Substitutions in a nanobody designed against a SecDF P1 head subdomain protein

Target, a SecDF P1 head subdomain-containing protein from Celeribacter: MRSLFPFLFVAVLSGCTPSKPAVSFVAKDTTSLVVYSDQIKSAKLLSPEDQYTNDTHYVISITLDDEAAQEFASFSQDRVGETIDVRVCGATVVSPYLQSAIYGGMFQMTAPDQDEAKRMRSILLGKVECPQH

Starting nanobody: QVQLQESGGGLVQAGGSLRLSCAASGNIFGINFMGWYRQAPGKERELVAGIVPEGNPYYADSVKGRFTISRDNAKNTVYLQMNSLKPEDTAVYYCAVQKLPPGFSAFDQIYWGQGTQVTVSS

The predicted pose of the binder on its target:
């Protein structure tokens, strides 16, 4: 019984254990940047109507916190002109082209439908764990 | 599409001041970053100063304490106040914005102004 109390509070009190991984960026040289759920300031779900498009895609617009945005700016600065793999739960979701270093800490991903968009948003925000194999 | 109009460049003596302006118009939705880059002859374009909606301004080390970036959200305009100018500040200054395109997976895309010349004489 005593071991259950220390595990939960020790993990939080240790401060060295990051929250759940939310998204990672992987460059061609395999260098990666991992962003954790507690580093995501917002993950906004945008419907097709909100985006003024001919497509039926849902979009999740992600804003990083200031620290993660600075790390992403540094990561992107050396990799202009590459495609960068964006991975969620270990799987590449998209590989957008990097036209410039990114200072605003924002990016977006499409989803095929509302249920998948909500599920992906919940994973990013750390409300749902990644599926096990 | 977003359009950027710079103004305020020119010739100034060392120790002088200039104020650059950049007005964003057209497709201004989703601007996540506004900033100033500069490019001197034979050198790569470098970020000088930038501002995000909810963050502190960024400054290159070479301009900290001398340059101040500010933003007028009602006019979608960013300003660069350049004080204590030095000959090494001579460059073409470019306004830039970063924004997300609608409807597909992307990082922010960058859009450039046409540039304004700043020349600082000895």
């Amino acid at each position: 019984m005593r071991s259950l109390f220390p595990f939960l509070f020790v993990a939080v009190l240790s401060g060295c254990t990051p929250s759940k991984p939310a998204v990672s960026f992987v460059a061609k040289d395999t260098t990666s940047l991992v962003v954790y759920s507690d580093q995501i300031k917002s993950a906004k779900l945008l419907s097709p109507e909100d985006q003024y498009t001919n497509d039926t895609h849902y979009v999740i617009s992600i804003t990083l916190d200031d620290e993660a945005a600075q790390e992403f700016a540094s990561f992107s600065q050396d990799r202009v002109g590459e495609t960068i793999d964006v991975r969620v739960c270990g799987a590449t979701v998209v590989s957008p082209y990097l036209q410039s270093a990114i200072y605003g800490g924002m990016f977006q991903m499409t989803a095929p439908d509302q249920d998948e968009a909500k599920r992906m948003r919940s994973i990013l925000l750390g409300k749902v764990e990644c599926p096990q194999h | 599409q977003v359009q950027l109009q710079e103004s305020g460049g020119g010739l100034v003596q060392a120790g002088g001041s200039l104020r650059l302006s950049c007005a964003a118009s057209g497709n201004i939705f989703g601007i996540n970053f506004m900033g100033w880059y500069r490019q001197a002859p034979g050198k790569e374009r470098e970020l000088v100063a930038g501002i995000v909606p909810e963050g502190n301004p960024y400054y290159a080390d070479s301009v900290k304490g001398r340059f101040t970036i500010s933003r007028d959200n009602a006019k979608n305009t960013v300003y660069l106040q350049m004080n204590s100018l030095k000959p090494e500040d001579t460059a073409v200054y470019y306004c830039a914005v970063q924004k997300l395109p609608p409807g597909f997976s992307a990082f922010d895309q960058i859009y450039w102004g046409q540039g304004t010349q700043v020349t600082v004489s000895s």

The site centred on the target's Pro96–Gly104 loop and the following strand, Met106–Thr110. Binder Ala106, in CDR3, paired backbone to backbone with target Gln108, while binder Phe33 and Leu47 lay against target Tyr103. Numbering is sequential along each chain, not by an antibody scheme.

All structures and outcomes were computed predictions, not measurements. Each step was compared with its parent sequence, the best nanobody up to that point.

Step 1. Phe107→Tyr + Gln109→Arg altered a CDR3 ring set among target Phe72, Pro96, Leu98, Ile102 and other hydrophobic residues, and a glutamine against target Gln99. The pair was predicted to be highly deleterious and was discarded. No reliable binding pose emerged; burying a hydroxyl in that pocket may have been costly.

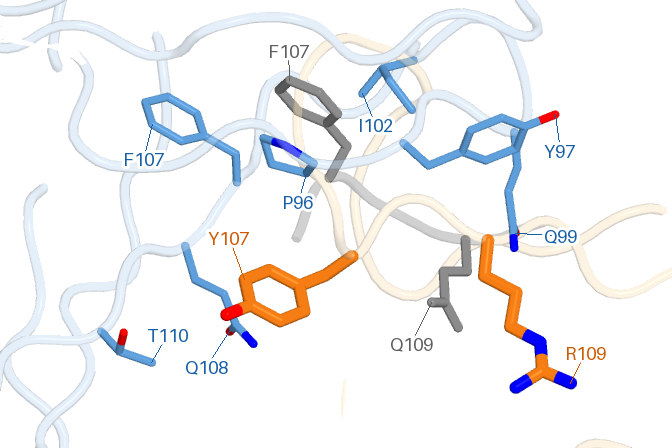
Phe107→Tyr + Gln109→Arg overlaid on the parent pose, with old side chains gray, new ones orange and target residues, including Pro96, Gln99 and Ile102, blue. The close-ups each come from a single predicted structure, whose polar contacts are dashed; the text goes by what most predictions agree on, which may be fewer bonds.

Step 2. Asn32→Glu + Leu100→His replaced residues touching target Met106 and Gln108, respectively. The modelled interaction got much weaker, and the parent sequence stood. The variant could not be placed with confidence, leaving the cause unresolved.

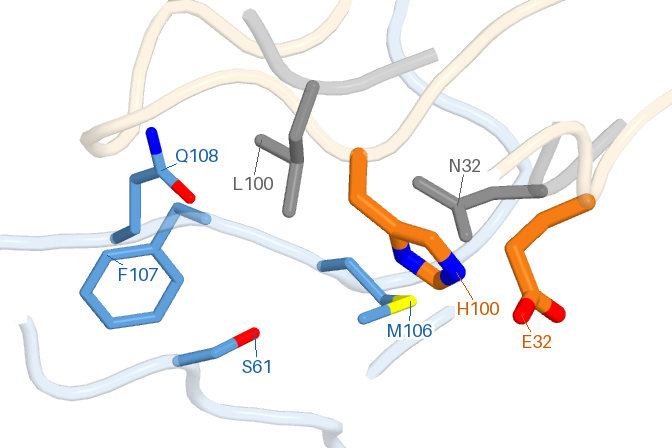
Asn32→Glu + Leu100→His overlaid on the parent pose, near target Met106, Phe107 and Gln108.

Step 3. Phe29→Asp + Phe104→Tyr changed a CDR1 residue without steady contacts and a CDR3 ring that grazed target Gln108 and Thr110. The pair was expected to enhance affinity greatly and was kept. Binder Tyr104 lay against target Val59, Gln108, Met109 and Thr110 and hydrogen-bonded to the Gln108 backbone. This closer fit plausibly helped, although a contribution from binder Asp29, which gained no steady contact, could not be excluded.

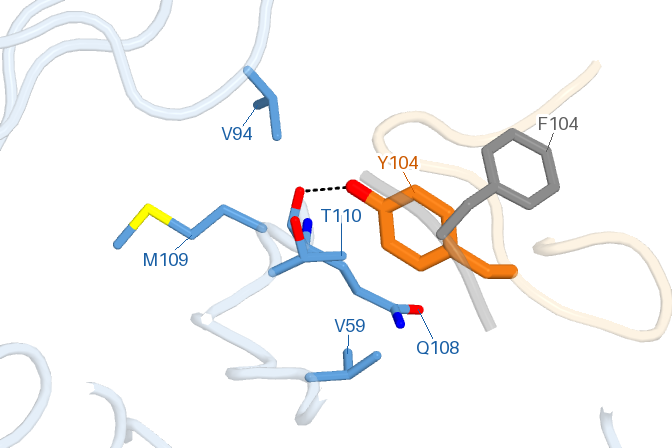
Phe104→Tyr with target Val59, Gln108, Met109 and Thr110.

Step 4. Leu100→Phe + Ile110→Thr, at residues contacting target Gln108 and Ser100 respectively, was predicted to be beneficial and was carried forward. The new ring spanned target Met106, Phe107 and Gln108, and the threonine hydrogen-bonded to target Ser100, which lost its bond to binder Gln98. Either broader strand coverage or the polar pairing could have helped.

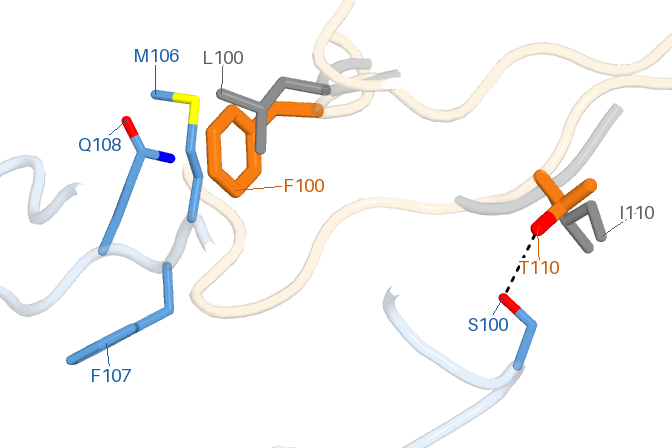
Leu100→Phe + Ile110→Thr with target Ser100, Met106, Phe107 and Gln108.

Step 5. Gln98→Tyr + Tyr104→Arg replaced two residues hydrogen-bonded to the target backbone, the first at Ala101 and Tyr103, the second at Gln108. Predicted to be severely damaging, the pair was dropped. No dependable pose was found, perhaps because both anchors were disturbed together.

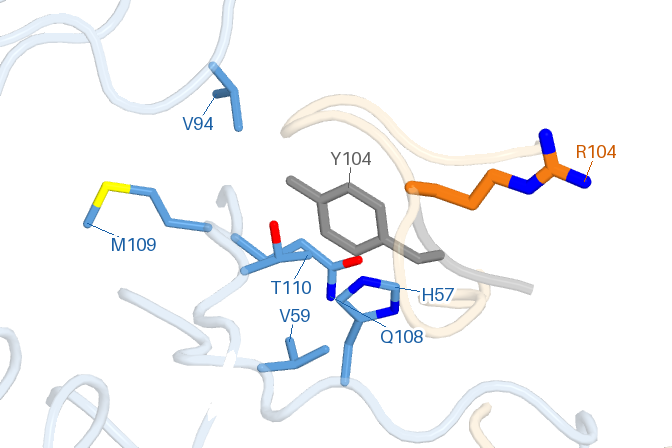
Tyr104→Arg with target His57, Val59 and Gln108.

Step 6. Phe33→Asn + Asn56→Ser + Gly103→Gln + Tyr104→Phe changed, in order, a ring against target Tyr103, marginal contacts with target Asp66 and Tyr52, and the strand-binding tyrosine. The set was expected to reduce affinity sharply and was rejected. Without a credible pose, no single substitution could be blamed.

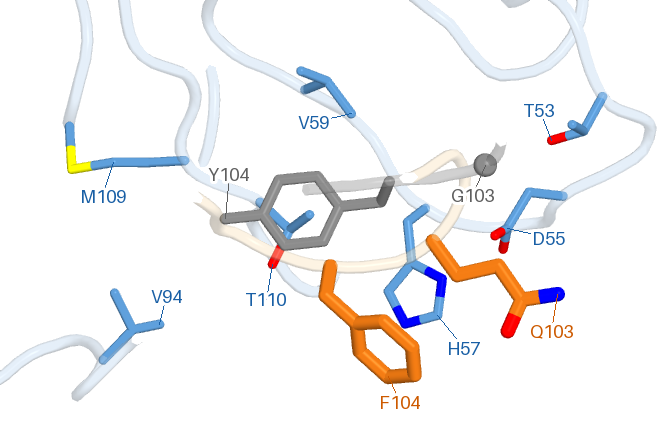
Gly103→Gln + Tyr104→Phe with target Thr53, Val59 and Thr110.

Step 7. Asn56→Ile + Asp108→Pro + Gln109→Arg + Thr110→Gln replaced three residues that skimmed target Asp66, Ile102, Gln99 and Ser100, and the threonine bonded to that serine. The modelled interaction got stronger, and all four were retained. Binder Ile56, Pro108 and Gln110 rested on target Asp66, Ile102 and Ser100, respectively, while binder Tyr58 gained target Gln70 and Tyr103. The added packing may have outweighed the hydrogen bonds lost at binder positions 105 and 110.

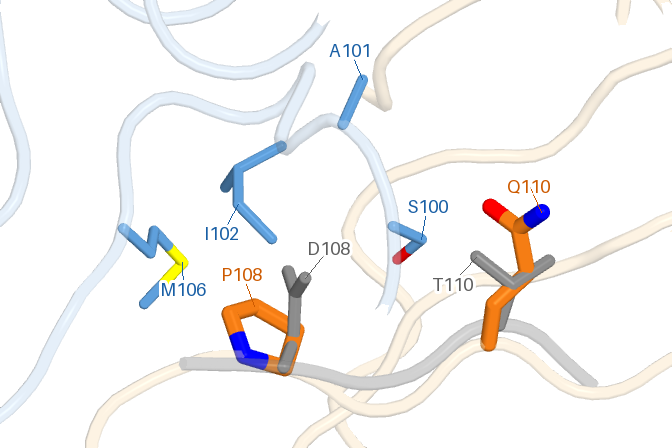
Asp108→Pro + Thr110→Gln with target Ser100, Ala101, Ile102 and Met106.

Step 8. Tyr104→Trp + Phe107→Ile exchanged the ring on the target strand and the ring in the hydrophobic pocket. The pair was predicted to be neutral and was not adopted. Tryptophan lost the backbone hydrogen bond but reached target Val94, while isoleucine kept target Pro96, Leu98 and Ile102 but lost Phe72 and Phe107. Extra nonpolar contact may have offset the losses.

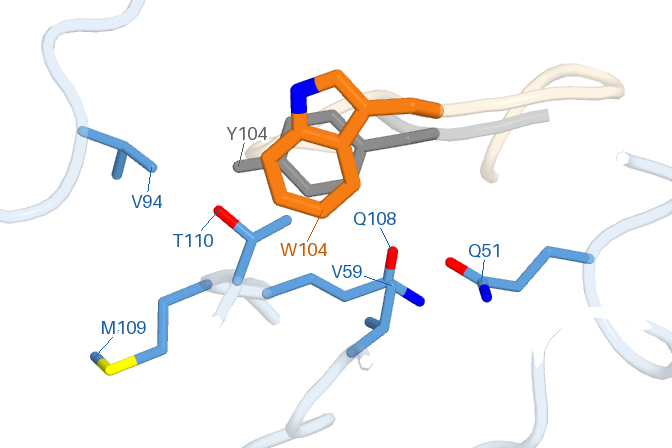
Tyr104→Trp with target Val59, Val94 and Met109.

Step 9. Pro57→Thr, at a CDR2 position lacking steady target contact, was predicted to be advantageous and entered the parent sequence. Threonine made no steady contact either, so the contacts did not explain the gain.

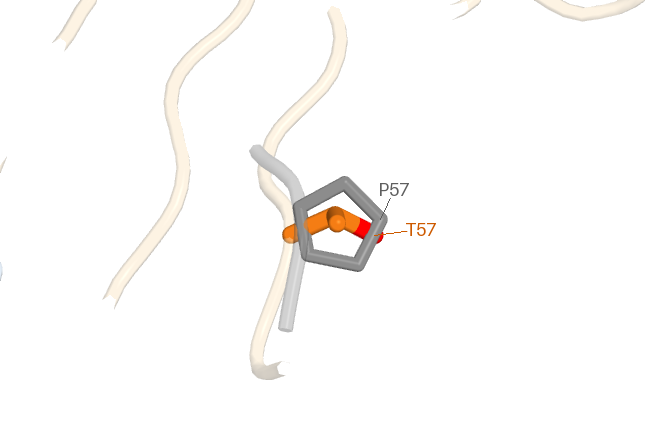
Pro57→Thr, with no target residue near enough to draw.

Step 10. Tyr104→Phe + Arg109→Ile removed the hydroxyl from the ring on the target strand and replaced an arginine that brushed target Gln99. The modelled interaction got weaker, and neither was kept. Phenylalanine still covered the strand but lacked the bond to target Gln108, and binder Tyr58 lost its bond to target Tyr103. Either loss may have mattered.

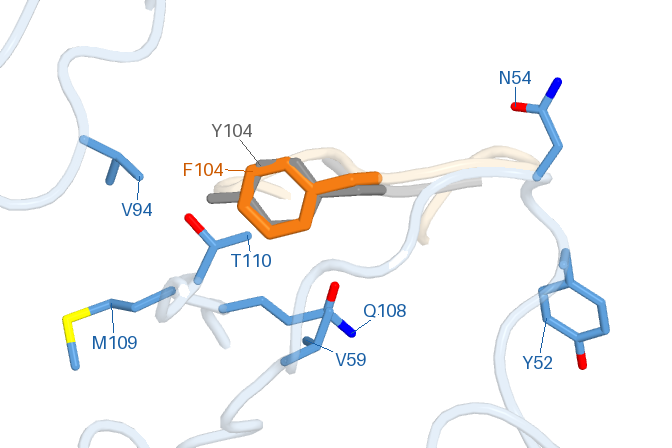
Tyr104→Phe with target Val59, Val94 and Gln108.

Step 11. Ser105→Val changed a residue in glancing contact with target Gln108. It was predicted to be tolerated, without benefit, and the parent sequence stood. Valine remained equally peripheral, suggesting that this side chain contributed little.

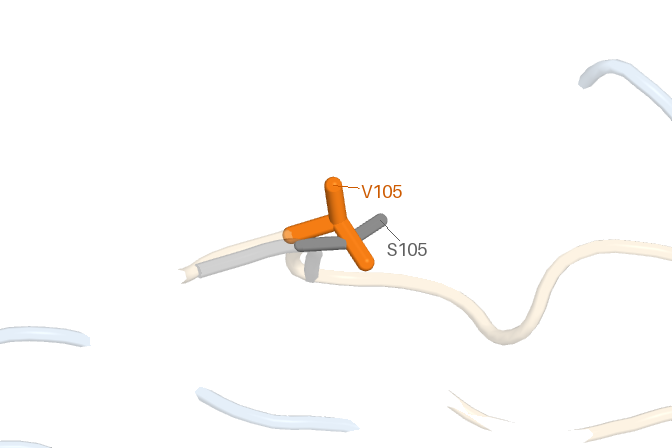
Ser105→Val, with no target residue within drawing range.

Step 12. Asn32→Asp + Phe100→Leu altered the asparagine on target Met106 and the ring across target Met106–Gln108. The predicted effect was neutral, and the pair was set aside. Aspartate made only faint contact and leucine lost target Phe107, but binder Pro108 reached target Met106, possibly compensating.

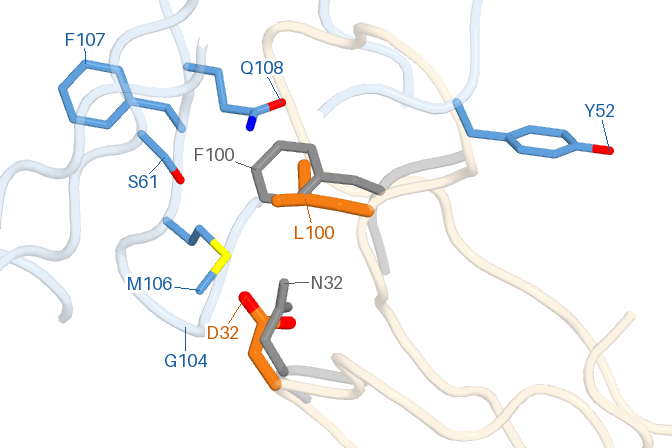
Asn32→Asp + Phe100→Leu with target Gly104, Met106, Phe107 and Gln108.

Step 13. Asn32→Phe + Tyr104→Arg replaced the same asparagine and the tyrosine covering target Val59 and Gln108–Thr110. The pair was expected to reduce affinity and was discarded. Phenylalanine touched target Gly104 and Met106, while arginine formed a salt bridge with target Asp55 and a hydrogen bond to target His57. These polar links apparently failed to make up for an aromatic ring on the strand.

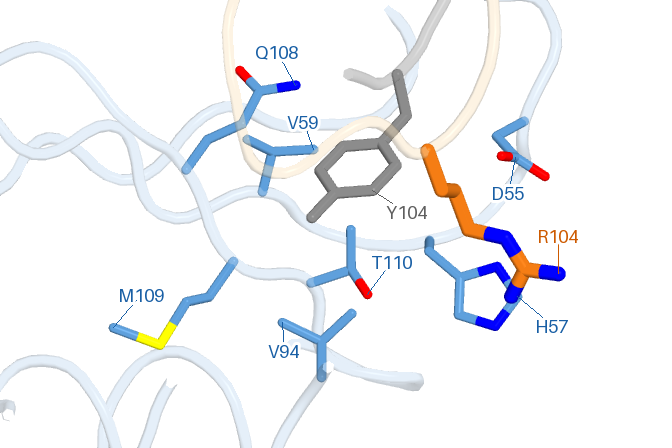
Tyr104→Arg with target Asp55, His57 and Thr110.

Step 14. Asn32→Thr + Phe33→Ala + Gly103→Met + Ala106→Phe changed residues touching target Met106, Tyr103, Thr53 (faintly) and Pro96, respectively. The set was predicted to be deleterious and was dropped. Binder Phe106 kept the backbone pairing and added contacts including target Phe25, Val86 and Val94. However, binder Ala33 scarcely reached target Tyr103 and binder Tyr104 lost target Val59, which may have cost more.

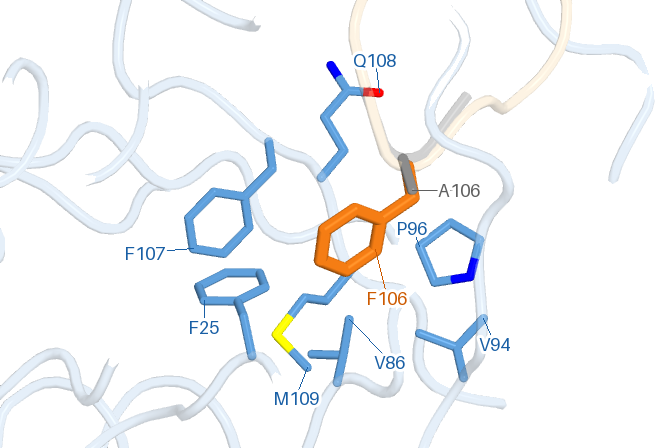
Ala106→Phe with target Phe25, Val86, Val94 and Pro96.

Step 15. Tyr58→Thr + Phe100→Leu replaced a CDR2 ring against target Gln70, Ala73 and Tyr103, hydrogen-bonded to the last one's backbone, and the ring across target Met106–Gln108. The modelled interaction got far weaker, and the pair was rejected. Threonine had no lasting contact, whereas leucine still covered the strand. Since leucine was tolerated in step 12, losing binder Tyr58 was the likelier cause.

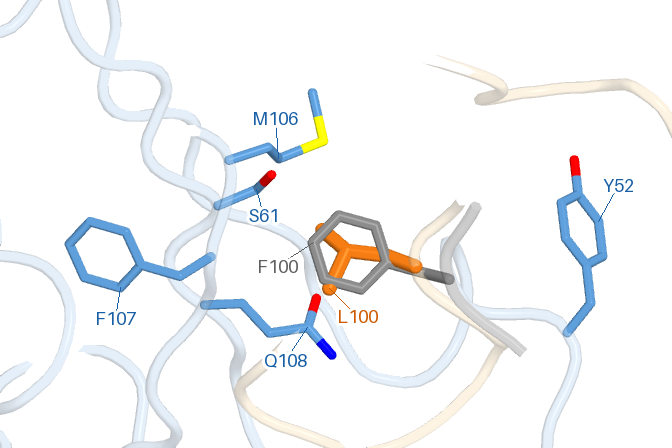
Phe100→Leu with target Met106, Phe107 and Gln108.

Step 16. Gln98→Phe removed the amide bonded to the backbone of target Ala101 and Tyr103. It was predicted to be highly damaging and was not kept. The ring only grazed target Ser100 and Ala101, and binder Tyr58 and Pro108 also lost contacts. Phenylalanine's inability to replace the amide's hydrogen bonds was the probable reason.

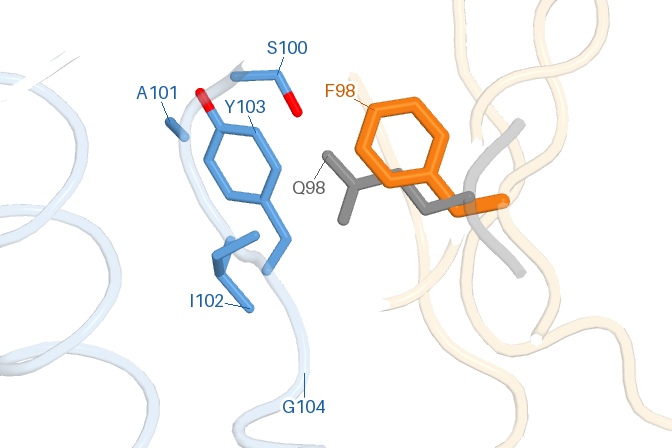
Gln98→Phe with target Ser100, Ala101 and Tyr103.

The best design combined steps 3, 4, 7 and 9 and was predicted to bind far more strongly than the starting nanobody: QVQLQESGGGLVQAGGSLRLSCAASGNIDGINFMGWYRQAPGKERELVAGIVPEGITYYADSVKGRFTISRDNAKNTVYLQMNSLKPEDTAVYYCAVQKFPPGYSAFPRQYWGQGTQVTVSS

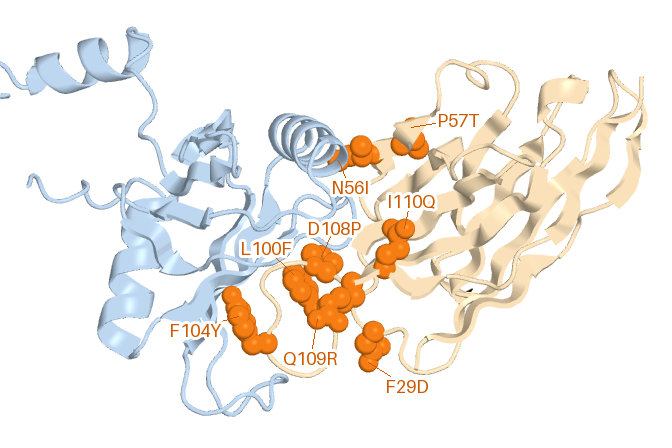
The final complex, with the target pale blue, the binder pale orange and side chains differing from the start as orange spheres.

Overall, the predictions favored a binder that combined hydrophobic packing with hydrogen bonds to the target backbone. Along the target loop, they favored glutamine at binder position 98, the clearest preference, and probably tyrosine at 58 and a ring at 33. On the strand, binder position 104 suited a large aromatic residue: tyrosine with its hydrogen bond, or perhaps tryptophan with its broader surface. Binder Ala106 supplied backbone pairing, and positions 100 and 107 suited nonpolar side chains, with phenylalanine retained and leucine and isoleucine, respectively, tolerated in paired substitutions. Binder Ile56, Pro108, Arg109 and Gln110 were favored as a group, and Thr57 on its own.

The predictions disfavored an aromatic ring at binder position 98. Less certainly, because other substitutions accompanied them, they also disfavored small residues at 33 or 58, arginine or phenylalanine at 104, histidine at 100 and tyrosine at 107.